The target was a 4'-phosphopantetheinyl transferase superfamily protein from Epidermidibacterium keratini: MMPDVRWYDDSRRTTDVLREHVAAVWDVEPATVTTGHLCARCGASAHGRPWARLSTGDDVPVSASHAGGHLVTAVGGHGAIGIDIEVITDVDRAFDPSLVLADDEYADTPAERAALWCGKEAVLKATGRGLDAPMTGVRLADWDVRTLPAPQGMWASLAVVDPLRPGGAGAAAPGPATA

The starting design was a 74-residue minibinder: MTVEELAKLFEKYFGKRPPEEELEEILEELYKVAEEVPPEAVEEFLKLIKEYGSNPYFPFALKLYVKRYFGSGQ

Predicted structure:
């Protein structure tokens, strides 16, 4: 089962959108869904990885990305997920091969560079790793990363991590410990 | 956080201030991925970026790294 993906105007708050998106997928009232962020590095709730929780206490796989005036959310699936969207020219202007490419990778065109960046960001989101995990250590060929339809000039990637795969992350990203 | 507060942090860690329109763009992207932006979190981010050394693409890379640090995979 693939995660459900939806696109929004980026004027919407991510936590509000995820609440609505999760509620729609689970066919529950939005008021029963709790959402937030958690930074694994510092423990803050004002930024970091998004999480969503049903009234049953179960965490739901979610991921979100902002770029180019768009917000995209991904909800559900059987394991950890990550979604990333980027403006291709932004990635191309910023692309430093020594910070992104693994030994057996290359990216010569703007689209190839955006694909590598987006795919690696999606993997890092799915596995719950931050800037401490360098992109050079993520070989895209090792991961289940899918190109999604995207507006002109943008790239969109979805990573799905099977919880049974060796080295993969577990199920849904946990929210804060039970309050 | 204000543009002036961000400019002061850049001056502190990099010795100069980016143009105001670049600072505004950085703040706009930052608030898309974070509900609050405490100055100490931005300071830790700039220390980390400074430790990466010279990057000729730094002005263009910053909003991608802001998004990465504050919003996605920490």
């Amino acid at each position: 089962m693939m995660p459900d993906v939806r696109w929004y105007d980026d004027s919407r708050r991510t936590t509000d959108v995820l609440r609505e998106h999760v509620a729609a997928v689970w066919d529950v009232e939005p008021a029963t869904v709790t959402t937030g962020h958690l930074c694994a590095r510092c423990g803050a709730s004002a930024h970091g990885r998004p999480w969503a929780r049903l009234s049953t206490g179960d965490d739901v796989p979610v991921s979100a990305s902002h770029a180019g005036g768009h917000l995209v959310t991904a909800v559900g699936g059987h394991g950890a997920i990550g979604i990333d969207i980027e403006v291709i020219t932004d990635v191309d202007r910023a692309f430093d091969p020594s910070l992104v490419l693994a030994d057996d990778e290359y990216a010569d065109t703007p689209a190839e560079r955006a694909a590598l960046w987006c795919g690696k960001e999606a993997v890092l989101k799915a596995t719950g790793r931050g800037l401490d995990a360098p992109m050079t250590g993520v070989r895209l060929a090792d991961w289940d990363v899918r190109t999604l339809p995207a507006p002109q000039g943008m790239w969109a990637s979805l990573a799905v991590v099977d919880p049974l795969r060796p080295g993969g992350a577990g199920a849904a990203a946990p929210g804060p410990a039970t309050a | 956080m204000t543009v002036e507060e961000l400019a002061k942090l850049f001056e502190k860690y990099f010795g100069k201030r980016p143009p105001e329109e670049e600072l505004e763009e950085i703040l706009e992207e930052l608030y898309k991925v974070a509900e609050e932006v405490p100055p100490e979190a931005v300071e830790e981010f700039l220390k980390l970026i400074k430790e990466y050394g010279s990057n000729p693409y730094f002005p263009f890379a910053l909003k991608l790294y802001v998004k990465r640090y504050f919003g996605s995979g920490q």

The site centered on target strands carrying Ser65, His66 and the acidic Asp84 and Glu86. Target helices supplied Val91, Trp117, Glu121 and Lys125, while loops added Arg41, His47 and Leu131. The binder engaged mainly through helix 4. All structures and outcomes here were computed, and none was tested experimentally.

## Trial 1

The binder was changed by Phe60Trp/Lys67Arg/Gly73Asp. In helix 4, Phe60 had rested against target Arg93, and Lys67 had formed salt bridges with target Asp84 and Glu86; loop residue Gly73 had no steady partner. Predicted binding was impaired, and the variant could not be placed reliably. Arginine's broader tip may have fitted the acidic site poorly, though no replacement was isolated.

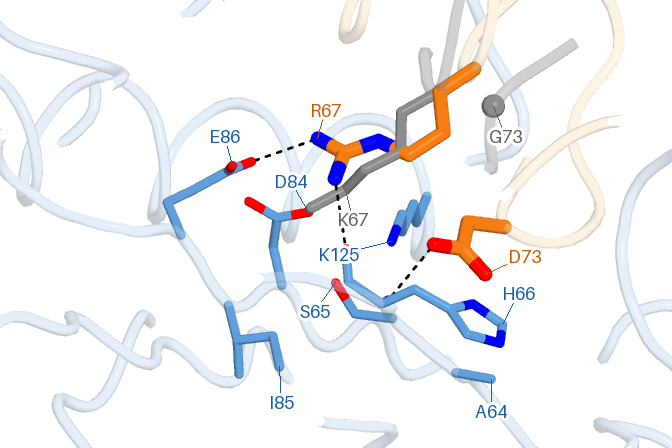
Lys67Arg and Gly73Asp (old side chains gray, new ones orange), with target His66, Asp84, Glu86 and Lys125 in blue. Dashes in these pictures mark polar contacts in a single prediction; the description keeps to bonds found in a majority of the models.

## Trial 2

Lys32Ser/Tyr65Leu replaced a helix 2 lysine paired with target Asp10 and a helix 4 ring lying against target Trp117 and Leu131. Relative to the incumbent, still the starting design, predicted affinity fell. No dependable arrangement emerged, and losing either the salt bridge or the aromatic surface could have been responsible.

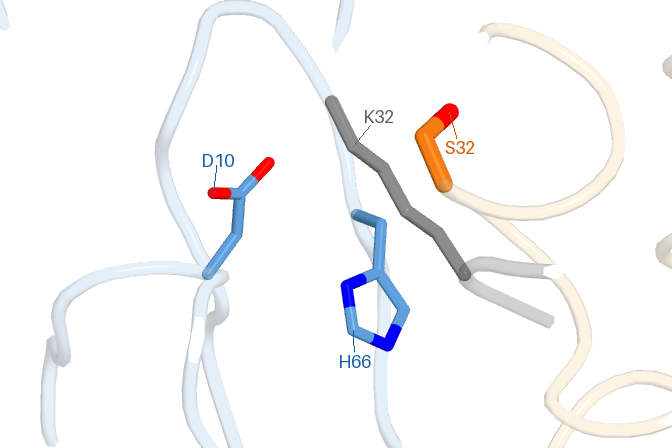
Lys32Ser overlaid on the incumbent's pose, with target Asp10 and His66.

## Trial 3

Phe60Asn/Lys67Ser/Tyr69Ala shortened three helix 4 side chains, which had contacted target Arg93, the Asp84 and Glu86 pair, and Arg41 and Leu131, respectively. Modelled affinity came out lower, with the binder's position unresolved. Serine probably could not reach the acids, and alanine offered little packing surface.

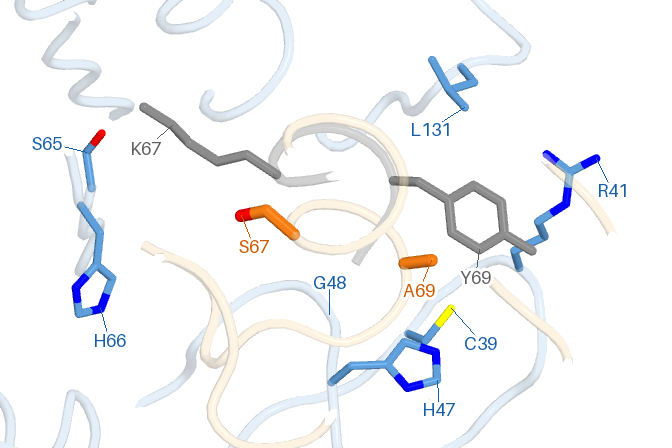
Lys67Ser and Tyr69Ala overlaid on the incumbent's pose, with target Arg41, Ser65, His66 and Leu131.

## Trial 4

Tyr69Glu/Ser72Gln altered the end of helix 4, where Tyr69 had met target Arg41 and Leu131, and Ser72 target Lys125. The prediction flagged an affinity loss and gave no trustworthy contacts. A carboxylate was plausibly a poor substitute for a ring beside a leucine.

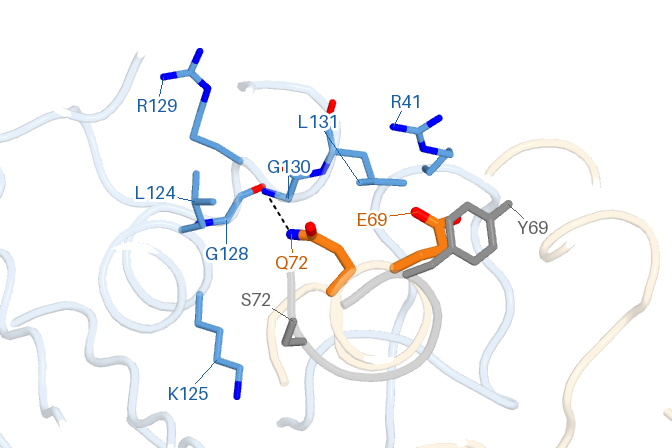
Tyr69Glu and Ser72Gln, with target Arg41, Lys125 and Leu131.

## Trial 5

Glu36Asp/Leu64Ser changed a loop residue touching target Ala46 and a helix 4 leucine nestled against target Val91 and Trp117. Weaker predicted binding followed, without a clear binding geometry. A small, polar serine likely left that hydrophobic patch poorly covered, although the shorter acid may also have mattered.

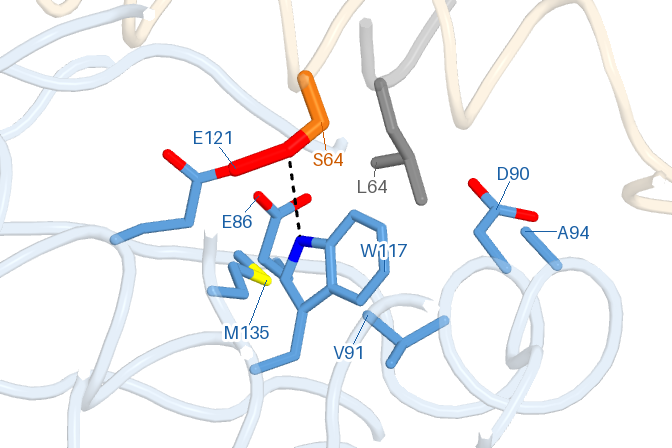
Leu64Ser, with target Asp90, Val91, Ala94 and Trp117.

## Trial 6

Leu48Phe/Lys67Gln enlarged a helix 3 contact with target Leu131 and neutralized the partner of target Asp84 and Glu86. Against the incumbent, computed affinity dropped, and placement was uncertain. Lost charge pairing was a reasonable explanation, as was crowding by phenylalanine.

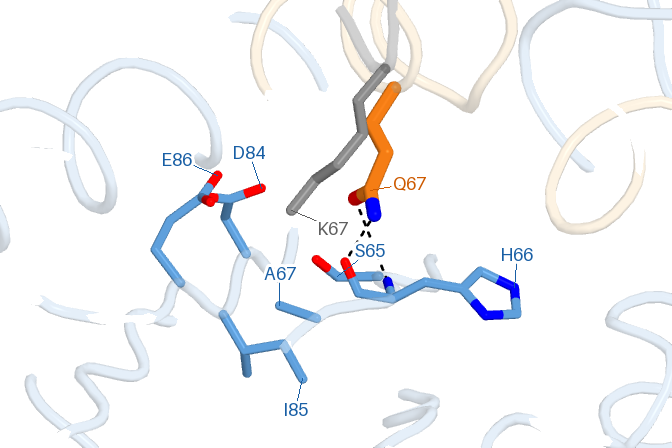
Lys67Gln, with target His66, Asp84, Ile85 and Glu86.

## Trial 7

Next came Tyr52Arg/Tyr69Phe/Ser72Asp. Tyr52 in helix 3 had only grazed target Leu131, Tyr69 had leaned on target Arg41 and Leu131, and Ser72 on target Lys125. Predicted affinity ended up far higher, and this became the incumbent.

The binder shifted. Its Arg52 hydrogen-bonded to the backbone of target Leu131, and Phe69 lay against target His47 and Leu131. Asp72 formed a salt bridge with target Lys125 and hydrogen-bonded to target His66, despite the nearby negative charge of target Asp84. Binder Glu35 traded its backbone bond with target Ala46 for bonds to Thr14 and Thr15, while binder Lys63 lost its bridge to target Asp90. The new polar anchors and less polar ring probably outweighed the losses together.

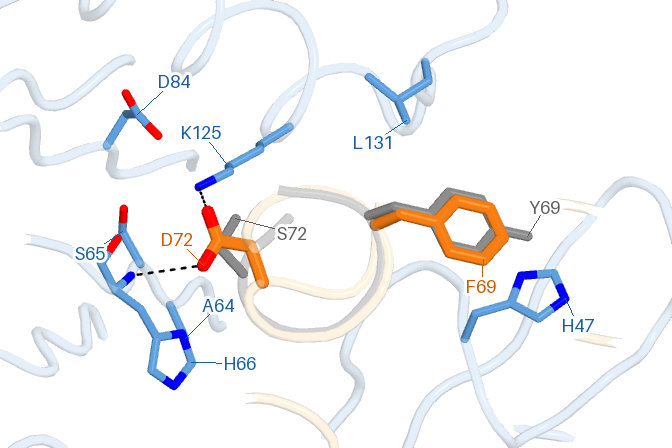
Ser72Asp and Tyr69Phe, with the old binder overlaid on the new pose beside target His47, His66, Asp84, Lys125 and Leu131.

## Trial 8

Pro19Ser/Glu24Arg/Phe69Tyr changed loop and helix 2 positions lacking steady target contacts, and restored the hydroxyl on the ring touching target His47 and Leu131. A large predicted affinity loss was flagged, with no reliable complex. The starting design had accommodated tyrosine, but its hydroxyl may have suited the shifted interface poorly. The other replacements could also have disturbed the binder's fold.

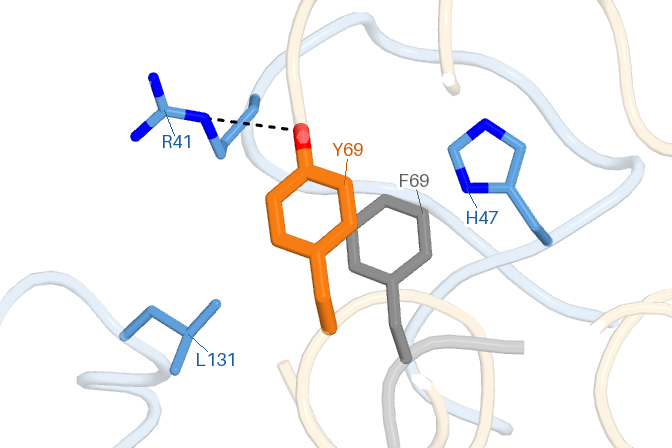
Phe69Tyr, with target Arg41, His47 and Leu131.

## Trial 9

The binder received Glu44Gln/Phe60Trp/Gly71Tyr. Glu44 in helix 3 had paired with target Arg41, Phe60 had contacted target Arg93 and Ala94, and Gly71 in helix 4 had brushed target Thr14 and His66. Predicted binding was severely impaired, leaving the contacts undetermined. The lost charge, the added bulk, or both might have explained it.

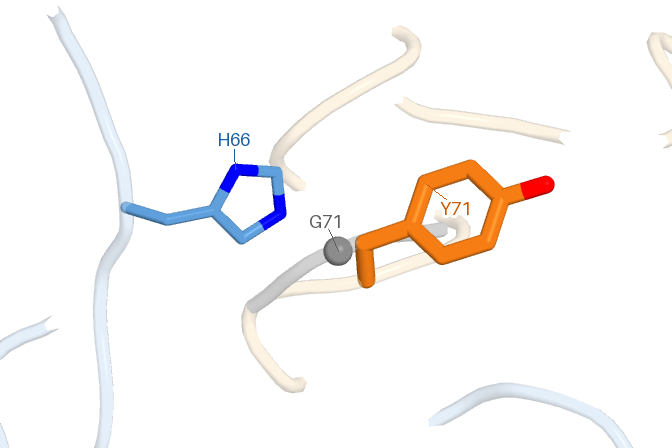
Gly71Tyr, with target His66.

## Trial 10

Glu35Leu/Ser54Tyr/Gln74Glu involved three loop positions. Glu35 had bonded to target Arg13, Thr14 and Thr15; Ser54 had skimmed target Asp96 and Leu99; Gln74 had contacted target Arg49, Pro50, Lys125 and Leu131. With the incumbent as baseline, the replacements lowered expected affinity.

Leu35 had no steady partner, Tyr54 rested on target Leu99, and Glu74 touched target Gly130 close to target Glu121. Lost polar bonds and repulsion between the acids probably outweighed the added packing.

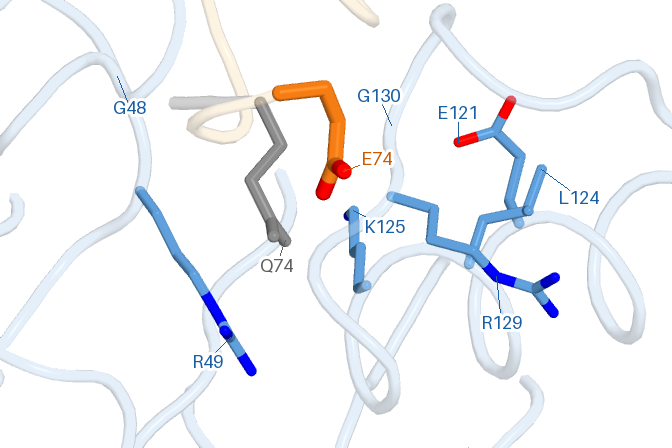
Gln74Glu, with target Arg49, Glu121, Lys125 and Gly130.

## Trial 11

Glu44Gln/Arg52Gly/Asp72Gln replaced the partners of target Arg41, the Leu131 backbone, and His66 and Lys125, respectively. This left modelled affinity far lower.

The binder moved, Gln44 and Gly52 made no steady contacts, and Gln72 lay against target Gly48. Binder Glu35 returned to its earlier backbone bond with target Ala46. This suggested that the three charged residues had collectively held the incumbent's orientation.

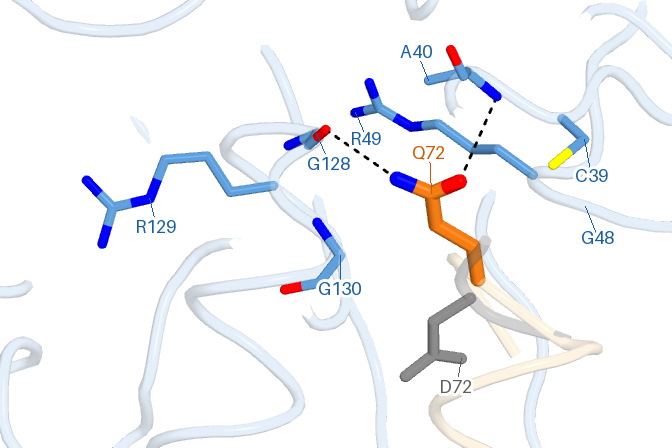
Asp72Gln, with the old binder overlaid on the new pose beside target Gly48, Arg49 and Gly130.

## Trial 12

In Val33Thr/Arg68Ile, the helix 2 valine had scarcely reached target His66. Arg68 in helix 4 had bridged to target Glu121, bonded to the Arg129 backbone and lain along Lys125 and Leu131. The prediction flagged a large affinity loss and yielded no credible placement. Short, branched isoleucine could supply neither arginine's reach nor its charge, making it the likelier cause.

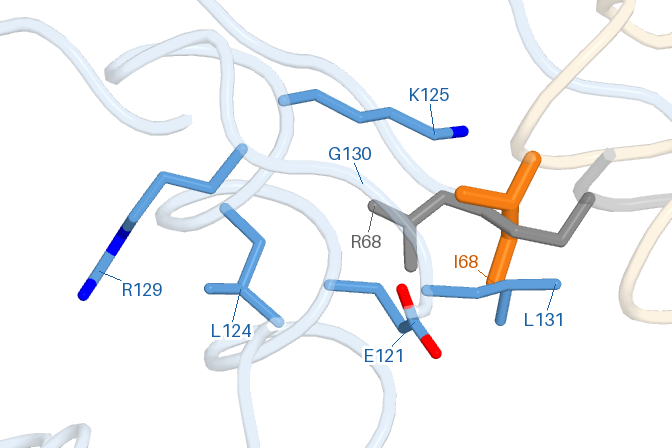
Arg68Ile overlaid on the incumbent's pose, with target Glu121, Lys125, Arg129 and Leu131.

## Trial 13

Glu36Ile/Glu44Asp changed a loop residue lightly touching target Ala46 and the helix 3 partner of target Arg41. Much weaker predicted binding followed.

Ile36 kept its marginal contact, while Asp44 lost the salt bridge and merely grazed target Cys42 and His47. Binder Arg52 and Gly73 also lost their bonds to the target backbone. Aspartate kept the charge but was one methylene shorter, so reach appeared to matter.

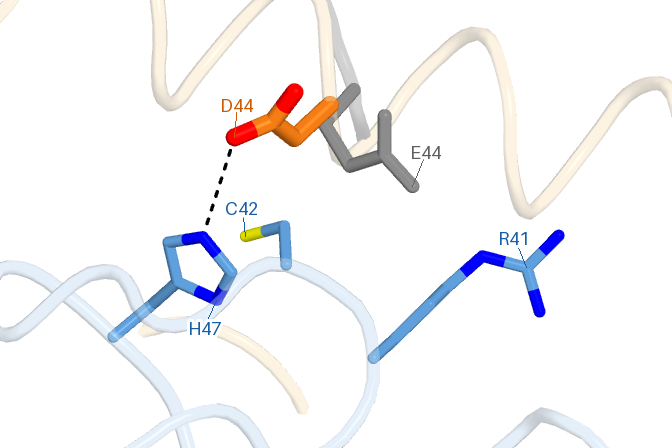
Glu44Asp, with target Arg41, Cys42 and His47.

## Trial 14

Ser54Val/Ala61Leu enlarged a loop serine that had skimmed target Asp96 and Leu99, and a helix 4 alanine that had just reached target Ala94. Compared with the incumbent, predicted affinity rose, and both replacements were kept.

Leu61 settled against target Ala94 and Leu99, whereas Val54 only brushed Leu99. Extra hydrophobic coverage probably compensated for losses elsewhere, including the bond from binder Arg68 to target Arg129.

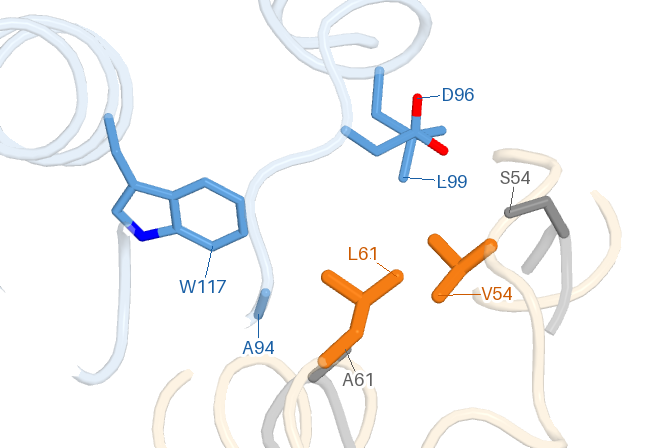
Ala61Leu and Ser54Val, with target Ala94, Asp96, Leu99 and Trp117.

## Trial 15

Pro19Asp/Phe60Asn replaced a loop proline without a steady target partner and the ring resting on target Arg93. Computed affinity came out higher, and the variant became the incumbent.

Asp19 remained unengaged and Asn60 still touched target Arg93, so the local contacts did not explain the gain. Elsewhere, binder Glu44 added a hydrogen bond to target His47, while binder Glu51 lost a salt bridge to target Arg41.

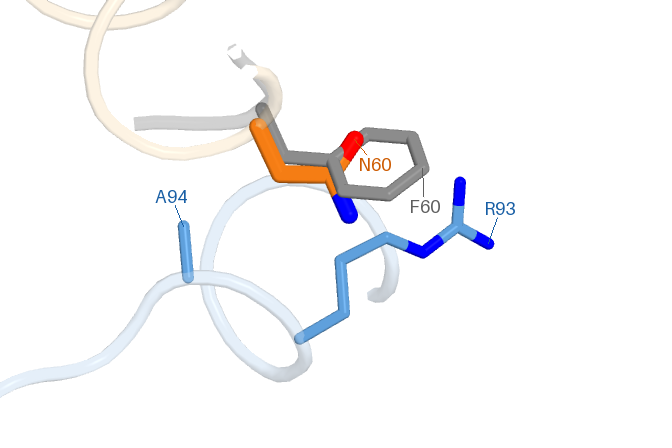
Phe60Asn, with target Arg93 and Ala94.

## The resulting design

The best design overall came from trial 15: MTVEELAKLFEKYFGKRPDEEELEEILEELYKVAEEVPPEAVEEFLKLIKERGVNPYFPNLLKLYVKRFFGDGQ

It carried Pro19Asp/Tyr52Arg/Ser54Val/Phe60Asn/Ala61Leu/Tyr69Phe/Ser72Asp and was predicted to bind far better than the start, with a confidently modelled interface.

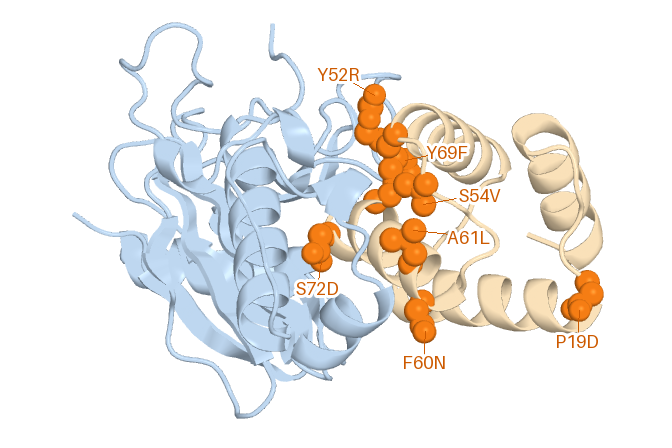
The final complex, with the target pale blue, the binder pale orange and side chains differing from the start as orange spheres.

Because replacements always came in groups, preferences at single positions remained inferences. The predictions favored a hydrophobic face on binder helix 4: Leu61 against target Leu99, Leu64 and Tyr65 around target Trp117, and Phe69 against target His47 and Leu131. Binder position 60 did not need a ring.

Around that face, they favored charged side chains of suitable length: Lys67 for target Asp84 and Glu86, Arg68 for target Glu121, Asp72 for target Lys125 and His66, Glu44 for target Arg41, Glu35 for target Arg13, and Arg52 for the target backbone at Leu131. They disfavored variants that neutralized or shortened these partners, shrank binder positions 64, 65 or 69, put tryptophan at 60 or tyrosine at 71, or brought an acid at 74 near target Glu121.